User: The target is a bacterial GNAT family acetyltransferase: MYIVDHETANKRFLIRDNGAIAAEMTYVPSSPELYIVDHTLVDNAYRGQGLGDKLFKAMVEYARENGIKIIPLCPFAKGRFEHYSEDADVLNK

The starting nanobody, numbered sequentially rather than by an antibody scheme, is: QLQLVESGGGLVQAGGSMRLSCAASRNINDHVLGWHRQAPGKQRELVAKIIFGATYEADSVKGRFTISRDNTKNTVYLQMNSLKVEDTAVYYCAARDVDTGEPYWGQGTQVTVSS

Here is the predicted structure of the unmutated complex.
């Protein structure tokens, strides 16, 4: 079972497996209410298990709870907002 | 294809200041730009990054280091103030193409902070 950890100090959401980073999604705060998601990486050994989607959903839930809008600069996050239309409430227009 | 060249490193006394520069061989407006460092016997770590006008500095350097860019010169800077001995490392400039994720690295510049 994979747990998403939000390392606020490191500006990333990540999943570890036995101490190794299996996946991460990083961002840069443009303001307290506007985050640019700039990179998503899933380690090759962990692909095909939906880890990118777990990171995306954790980010969206955090943004929703904290009044933050997302600029999805990285292609993965951009594609997920296109796929999950229900998350458009946190998409920066 | 994209070349990054760091400059400005050297020896500095603790408490001093230093500014690193990184010149890119072409336009980097569509890249996430950053500085990483690697101290002896340690893994390379992110120090700061910038995309457009948004910046991030690692907690270990927050308030002391500032990343900035000059788009007219295709150059990114790291202003380092209140330097500590633990800041001693090789500093690497990095760029990542936002669309492809392709990373580019400079050769590194040594920063040595003496007590």
């Amino acid at each position: 079972m994979y747990i998403v950890d939000h390392e606020t100090a490191n500006k990333r959401f990540l999943i570890r497996d036995n101490g190794a980073i299996a996946a991460e999604m990083t961002y840069v705060p443009s303001s307290p209410e506007l985050y640019i998601v700039d990179h998503t990486l899933v380690d090759n050994a962990y692909r095909g298990q939906g880890l990118g989607d777990k990171l995306f959903k954790a980010m969206v839930e955090y943004a929703r709870e904290n009044g933050i809008k997302i600029i999805p600069l990285c292609p993965f996050a951009k594609g997920r907002f296109e796929h999950y239309s229900e998350d458009a409430d946190v998409l920066n227009k | 294809q994209l070349q990054l060249v760091e400059s400005g490193g050297g020896l500095v006394q603790a408490g001093g200041s230093m500014r690193l520069s990184c010149a890119a061989s072409r336009n980097i407006n569509d890249h996430v730009l950053g500085w990483h460092r690697q101290a002896p016997g340690k893994q390379r770590e992110l120090v700061a990054k910038i995309i457009f006008g948004a910046t991030y500095e690692a907690d270990s350097v927050k308030g002391r280091f500032t990343i900035s860019r000059d788009n007219t010169k295709n150059t990114v800077y790291l202003q380092m103030n209140s330097l500590k001995v633990e800041d001693t490392a090789v500093y690497y400039c990095a760029a990542r193409d936002v669309d492809t994720g392709e990373p580019y690295w400079g050769q590194g510049t040594q920063v040595t902070v003496s007590s």

Reply: All structures and outcomes here are computed predictions, not laboratory measurements.

User: The first candidate is Tyr56Arg/Arg96Gly/Asp99Glu. The binder's CDR2 Tyr56 hydrogen-bonds to the target's Ala9 backbone and lies against Asn10 and Lys11. In CDR3, Arg96 meets target His39 and Asp99 grazes target Pro75. Hypothetically, would binding get worse or better?

Reply: Far worse, by prediction. No reliable binding arrangement emerges, so the new contacts are unknown. Losing two contacting side chains at once may be responsible.

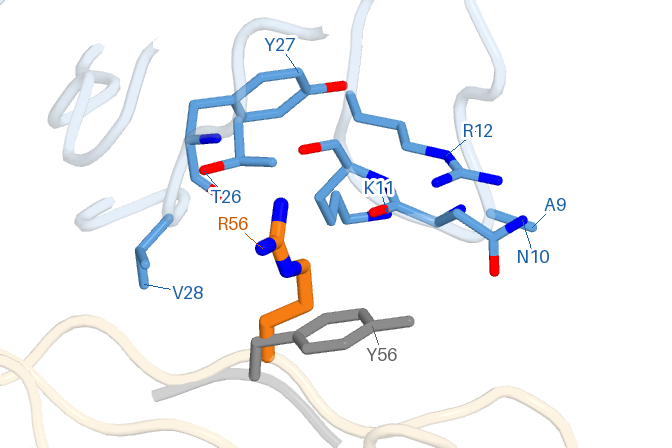
Tyr56Arg is overlaid on the earlier pose near target Ala9, Asn10 and Lys11, with the old side chain gray, the new one orange and target residues blue. Throughout, dashed lines are the polar contacts of just the one model drawn; only those that persist from model to model count as bonds in the text.

User: Binder Ala54, in CDR2, sits against target Val28 and Ser30. Is it true that Ala54Leu/Arg96Tyr/Asp99Glu would leave binding unaffected?

Reply: Yes, predicted binding is essentially unaffected, and the starting design stays. The binder shifts: Leu54 keeps only target Ser30, Tyr96 meets His39, Glu99 still grazes Pro75, and Tyr56 gains Pro29. Gains and losses may cancel.

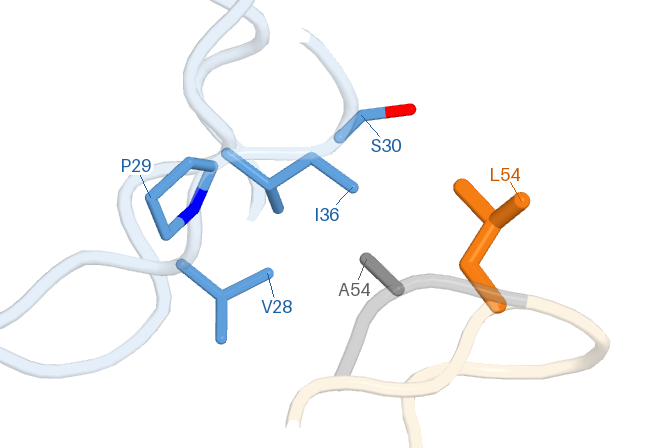
Ala54Leu is shown with target Val28, Pro29, Ser30 and Ile36.

User: Binder Ile51, in CDR2, nestles against the target's hydrophobic Val28, Ile36 and Leu73. Does Ile51Leu/Arg96Tyr strengthen or weaken the complex?

Reply: It weakens the predicted complex and leaves the binder's placement uncertain. Tyr96 is tolerated in the previous candidate, so suspicion falls on Leu51, whose different branching may fit this patch poorly.

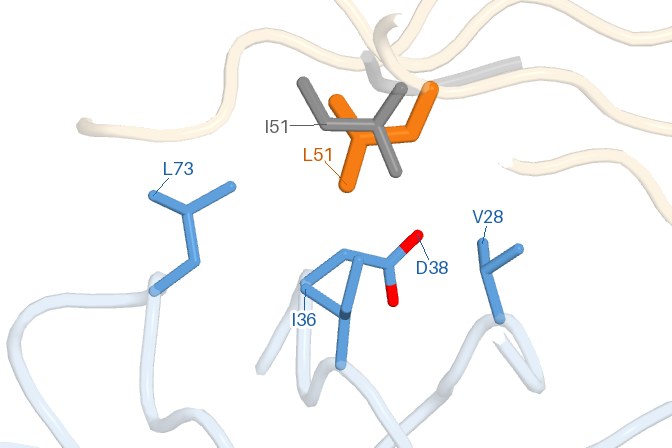
Ile51Leu is shown with target Val28, Ile36, Asp38 and Leu73.

User: Would Ile51Leu/Arg96Leu, altering those same contacts, bind weaker than the running best, or stronger?

Reply: Much weaker, the prediction says, again without a dependable pose. Only residue 96 differs from the previous candidate, so leucine seems a poorer partner than tyrosine for target His39, perhaps because it has no flat group to lay against the ring.

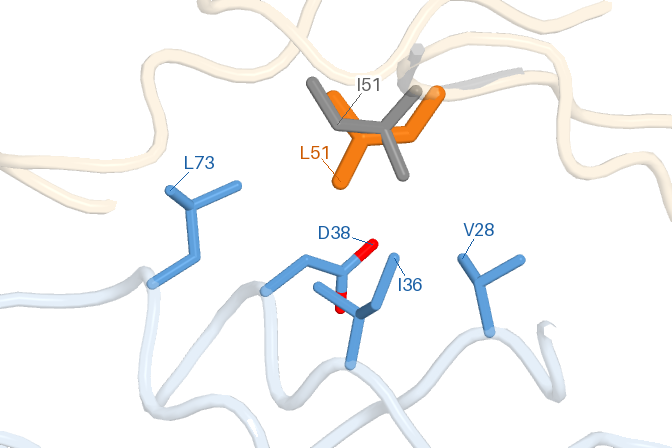
Ile51Leu appears among target Val28, Ile36, Asp38 and Leu73.

User: Binder Val32, in CDR1, only brushes target Asp38, while Tyr56 lies along target Ala9 to Lys11. Hypothetically, would Val32Thr/Tyr56Ala make binding worse or better?

Reply: Far better in the prediction, and this becomes the running best. Thr32 rests against target Asp38 and hydrogen-bonds to it, while Ala56 retains only Lys11. Binder Lys49 trades its hydrogen bond to target Thr26 and salt bridge with Asp38 for contact with Lys11 and a hydrogen bond to the Tyr27 backbone. A hydroxyl suits the carboxylate, and removing the ring may let Lys49 move, but neither edit is tested alone.

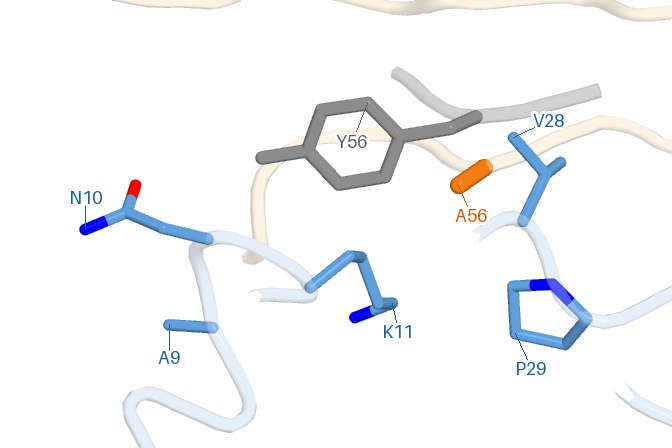
Tyr56Ala is shown with target Ala9, Asn10, Lys11, Val28 and Pro29.

User: Binder Phe52 contacts target Leu73, Ala56 contacts Lys11, and Arg96 contacts His39. Is it true that Phe52Leu/Ala56Trp/Arg96Thr would leave binding unaffected?

Reply: No, predicted binding drops sharply. All those contacts survive and Trp56 adds target Pro29, so contacts alone do not explain it. Renewed bulk at 56 or the shorter side chain at 96 could be costly.

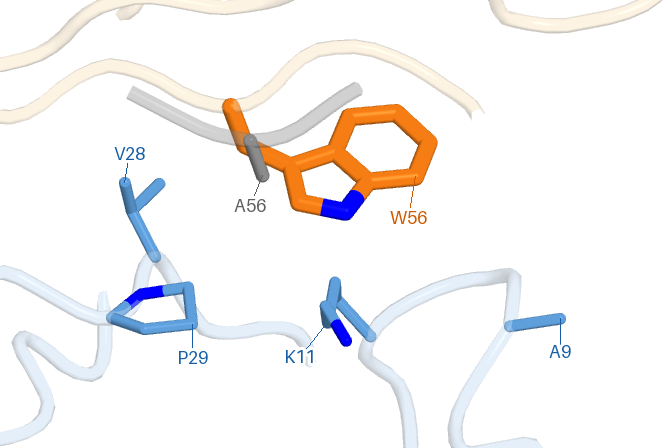
Ala56Trp is shown with target Ala9, Lys11, Val28 and Pro29.

User: Binder Leu33 and Gly53 have no lasting target contact, and Thr55 skims target Val28 and Pro29. Does Leu33Val/Gly53Asp/Thr55Ser strengthen or weaken the complex?

Reply: It strengthens the modelled complex, and all three edits carry forward. The contacts are unchanged and offer no explanation, though an effect on loop shape is possible.

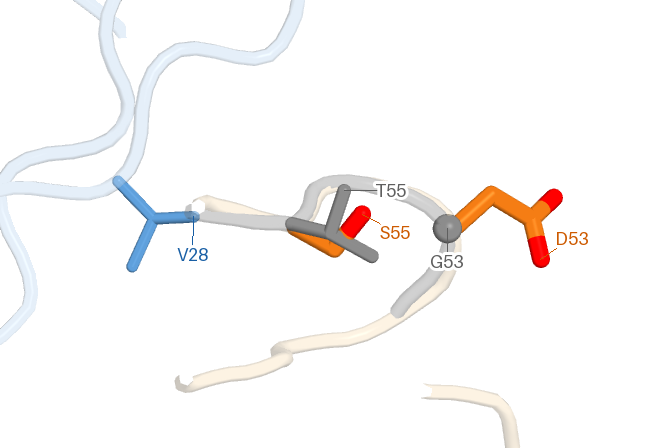
Thr55Ser and Gly53Asp are shown with target Val28.

User: Binder Ile51 spans target Val28, Ile36 and Leu73, while Asp97 has no stable partner there. Would Ile51Val/Asp97Asn bind weaker than the running best, or stronger?

Reply: Weaker, as modelled. Val51 keeps target Val28 and Ile36 but loses Leu73, and Asn97 remains unengaged. Valine, one carbon smaller, probably covers the hydrophobic patch less fully.

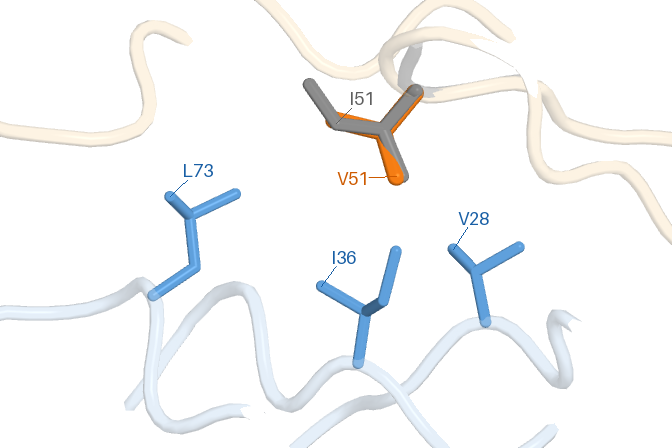
Ile51Val is shown with target Val28, Ile36 and Leu73.

User: Binder Lys49 lies against target Lys11 and Val28 and bonds to the Tyr27 backbone. Ala54 touches target Ser30, and Gly101 grazes His39. Hypothetically, would Lys49Ile/Ala54Met/Gly101Asn make binding worse or better?

Reply: Far worse by prediction, with no trustworthy pose. Isoleucine's side chain cannot supply lysine's hydrogen bond, a plausible cause, although the other edits may contribute.

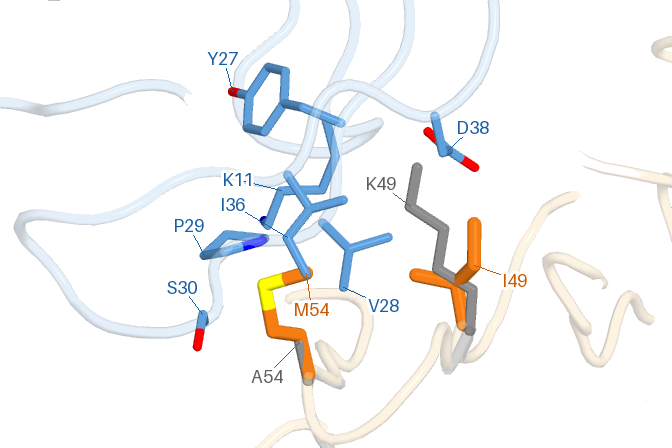
Lys49Ile and Ala54Met are overlaid on the earlier pose near target Lys11, Tyr27, Val28 and Ser30.

User: Binder Glu57 just reaches target Lys11, Ile51 covers the hydrophobic patch, and Gly101 skims His39. Is it true that Ile51Leu/Glu57Tyr/Gly101Asp would leave binding unaffected?

Reply: No, binding is expected to drop. Leu51 keeps the patch, Tyr57 stays marginal, and Asp101 meets target Leu41. Binder Arg96 even gains a salt bridge to target Glu24, and Val98 adds Cys74 and Pro75. These gains do not explain the decline, though Leu51 again accompanies one.

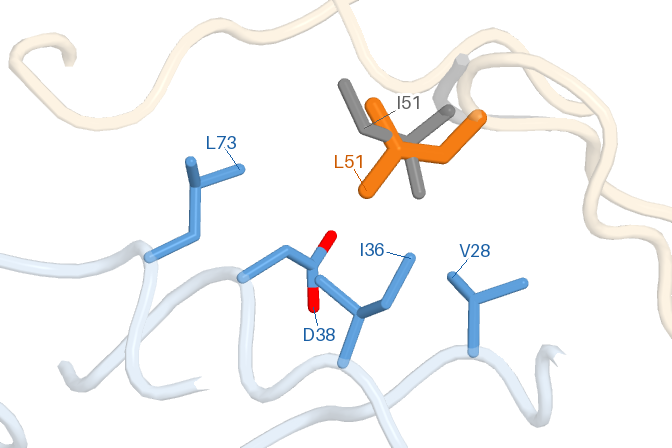
Ile51Leu is drawn beside target Val28, Ile36, Asp38 and Leu73.

User: Binder Phe52 leans on target Leu73, while Glu57 and Gly101 are peripheral. Does Phe52Asn/Glu57Asp/Gly101Glu strengthen or weaken the complex?

Reply: It greatly weakens the predicted complex. Asn52 only skims target Ile36 and Leu73, and Asp57 stays peripheral. Glu101 presses against target His39 and hydrogen-bonds to it, while binder Arg96 loses the hydrogen bond it makes there in the running best. Polarity beside the hydrophobic patch or competition for His39 may be to blame.

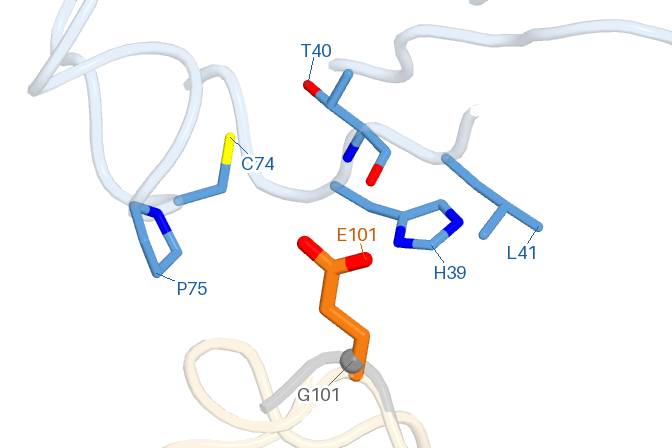
Gly101Glu is shown with target His39, Thr40, Leu41, Cys74 and Pro75.

User: Binder Lys49 bonds to target Tyr27, Arg96 bonds to His39, and Val98 rests on Leu73. Would Lys49Ile/Arg96Thr/Val98Met bind weaker than the running best, or stronger?

Reply: Much weaker is the prediction, and the binder cannot be placed reliably. Removing both long, hydrogen-bonding side chains while enlarging a hydrophobic one probably disturbs too much.

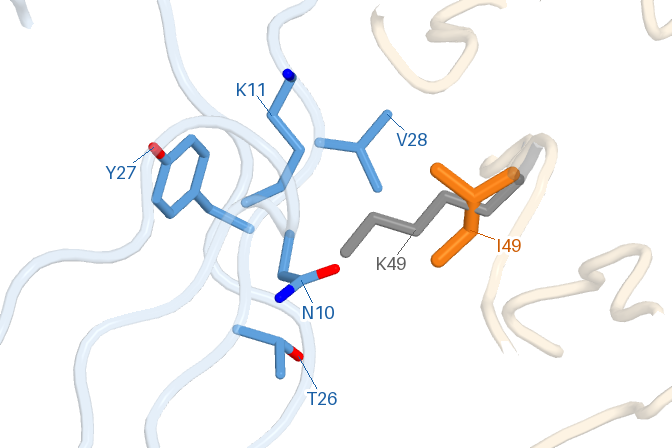
Lys49Ile is overlaid on the earlier pose near target Lys11, Thr26, Tyr27 and Val28.

User: Binder Phe52 contacts target Leu73, Asp99 grazes Pro75, and Pro103 has no regular target partner. Hypothetically, would Phe52Leu/Asp99Ala/Pro103Leu make binding worse or better?

Reply: Better, as computed, making this the running best. Leu52 only brushes target Ile36 and Leu73, Ala99 still grazes Pro75, and Leu103 stays unengaged. The gains lie elsewhere: binder Ala54 picks up target Val28, and Val98 adds Asp38 and Cys74. Together the edits may let neighbouring residues settle closer.

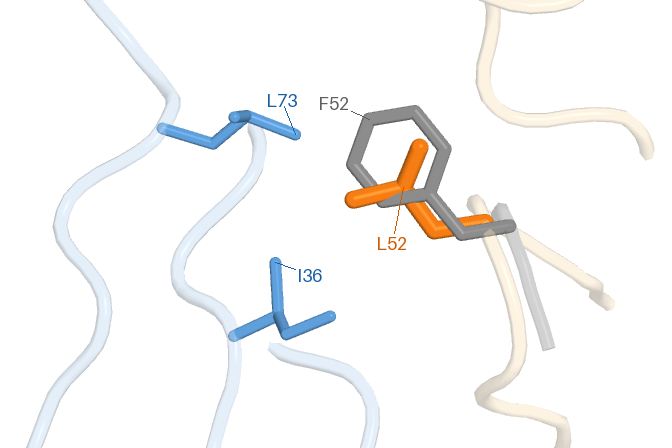
Phe52Leu is shown with target Ile36 and Leu73.

User: Binder Arg96 rests on target His39, while Ala99 and Gly101 skim Pro75 and His39 respectively. Is it true that Arg96Thr/Ala99Val/Gly101Tyr would leave binding unaffected?

Reply: No, predicted binding falls steeply. Val99 settles against target Pro75, and Tyr101 contacts His39, Thr40 and Cys74, hydrogen-bonding to the Thr40 backbone. But Thr96 nearly loses His39, and the additions may not make up for the missing arginine.

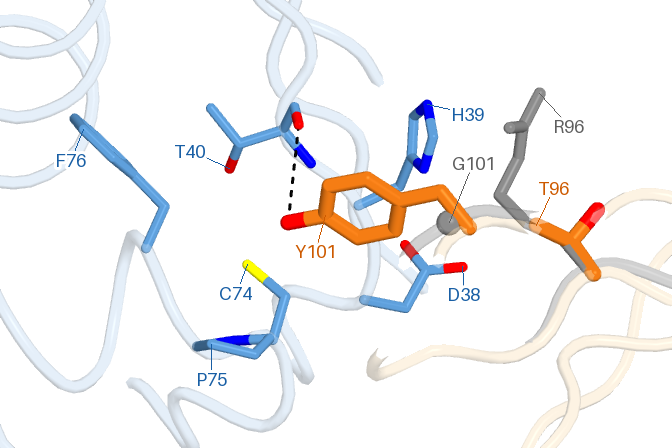
Gly101Tyr and Arg96Thr are shown with target His39, Thr40, Cys74 and Pro75.

User: Binder Leu52 brushes target Ile36 and Leu73, with Arg96 and Gly101 beside target His39. Does Leu52Tyr/Arg96Tyr/Gly101Asp strengthen or weaken the complex?

Reply: It severely weakens the modelled complex, leaving no convincing pose. Tyr96 is tolerated in one earlier combination, so a bulkier, more polar residue at 52 or a charge at 101 may matter, but the effects cannot be separated.

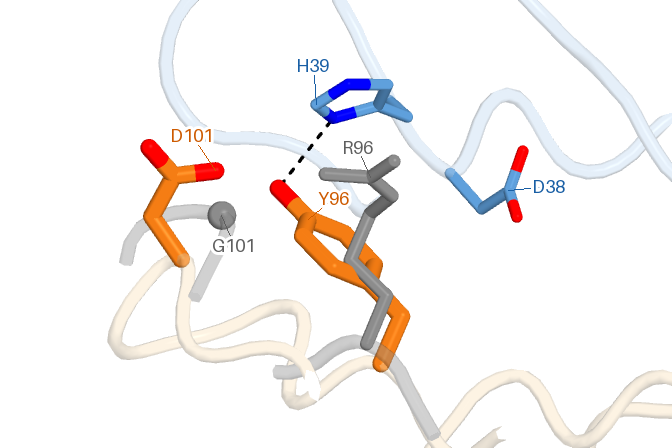
Arg96Tyr and Gly101Asp are shown with target Asp38 and His39.

User: Binder Ala54 fits against target Val28 and Ser30, and Ala99 lightly touches Pro75. Would Ala54Ile/Ala99Trp bind weaker than the running best, or stronger?

Reply: Much weaker, by prediction, with its placement unresolved. Either enlarged side chain could crowd the interface.

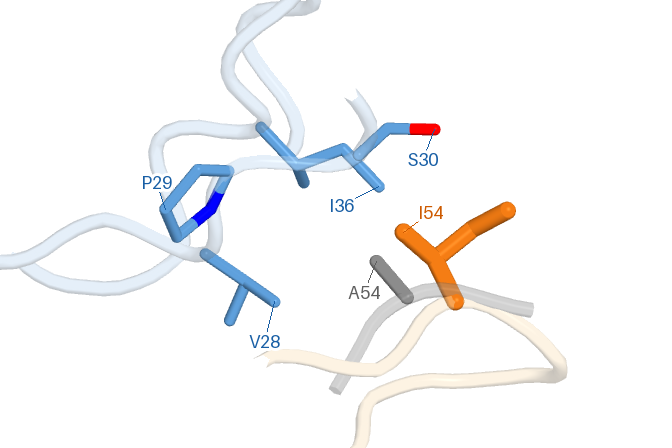
Ala54Ile is shown with target Val28, Pro29, Ser30 and Ile36.

User: Binder Val98 contacts target Asp38, Leu73 and Cys74, and Ala54 sits as before. Hypothetically, would Ala54Val/Val98Leu make binding worse or better?

Reply: Far worse, as modelled. Val54 keeps target Ser30 but swaps Val28 for Ile36, Leu98 loses Cys74, and binder Ala56 moves from target Lys11 to Pro29. Even modest added bulk seems able to displace the loops.

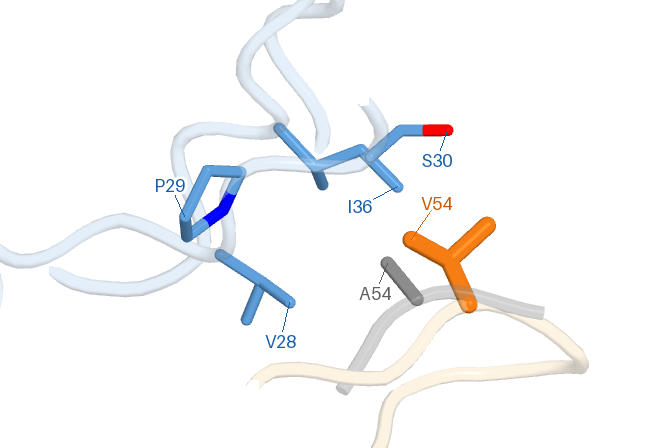
Ala54Val is shown with target Val28, Pro29, Ser30 and Ile36.

User: Binder Lys49 engages target Lys11, Tyr27 and Val28, while Asp53 now grazes Ser30. Is it true that Lys49Met/Asp53Thr would leave binding unaffected?

Reply: No, computed binding drops heavily, and no reliable pose remains. Methionine approximates lysine's shape but lacks its charged amine, suggesting that this group matters, though Asp53Thr may share the blame.

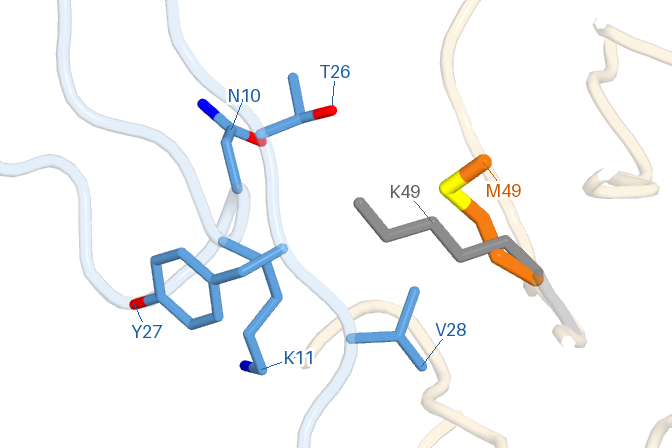
Lys49Met is overlaid on the earlier pose near target Lys11, Thr26, Tyr27 and Val28.

User: Binder Ile51 covers the hydrophobic patch, Ala56 meets target Lys11, and Ala99 skims Pro75. Does Ile51Val/Ala56Ser/Ala99Asp strengthen or weaken the complex?

Reply: Neither, by prediction, so the running best stays. Val51 loses target Leu73, Ser56 only brushes Lys11, Val28 and Pro29, and Asp99 skims Pro75. Binder Lys49 also loses target Lys11, and Val98 loses Asp38. The contacts do not reveal why these losses are tolerated.

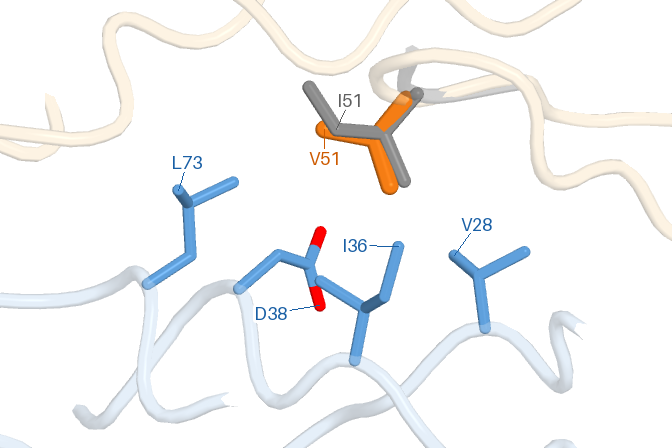
Ile51Val is shown with target Val28, Ile36, Asp38 and Leu73.

User: Which design is best overall?

Reply: The one combining Val32Thr/Tyr56Ala, Leu33Val/Gly53Asp/Thr55Ser and Phe52Leu/Asp99Ala/Pro103Leu. It has a confidently modelled interface and is predicted to bind far better than the start.

Its sequence is: QLQLVESGGGLVQAGGSMRLSCAASRNINDHTVGWHRQAPGKQRELVAKIILDASAEADSVKGRFTISRDNTKNTVYLQMNSLKVEDTAVYYCAARDVATGELYWGQGTQVTVSS

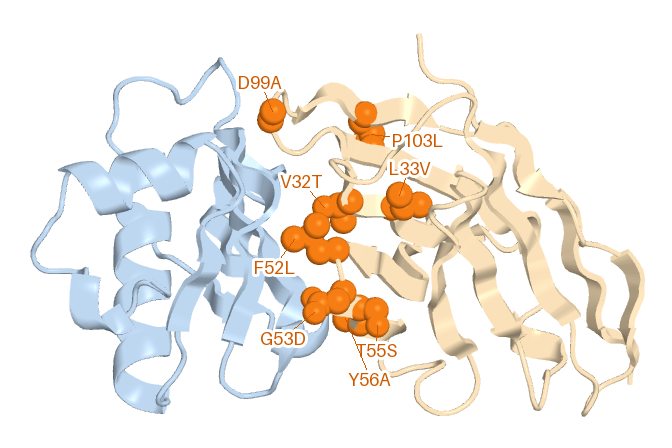
The whole final complex shows the target in pale blue and the binder in pale orange, with side chains that differ from the start as orange spheres.

User: What does this target want from a binder?

Reply: The predictions favor closely fitted hydrophobic side chains supported by hydrogen bonds. Binder Ile51 spans target Val28, Ile36 and Leu73, while binder Val98 covers Asp38, Leu73 and Cys74. Among the binder's polar residues, Thr32 offers a hydroxyl to target Asp38, Lys49 offers an amine to the Tyr27 backbone, and Arg96 lays a long side chain against His39. Small residues are favored at binder 54, facing target Val28 and Ser30, and at 56, facing Lys11.

The predictions argue against replacing binder Lys49 or Gly101, enlarging Val98, putting leucine at 51, asparagine or tyrosine at 52, or bulk at 56. Enlarging Ala54 or replacing Arg96 accompanies a loss in every case except the shifted candidate carrying both Leu54 and Tyr96. Because the edits come in groups, these preferences are inferences, and extra contacts alone do not ensure stronger predicted binding.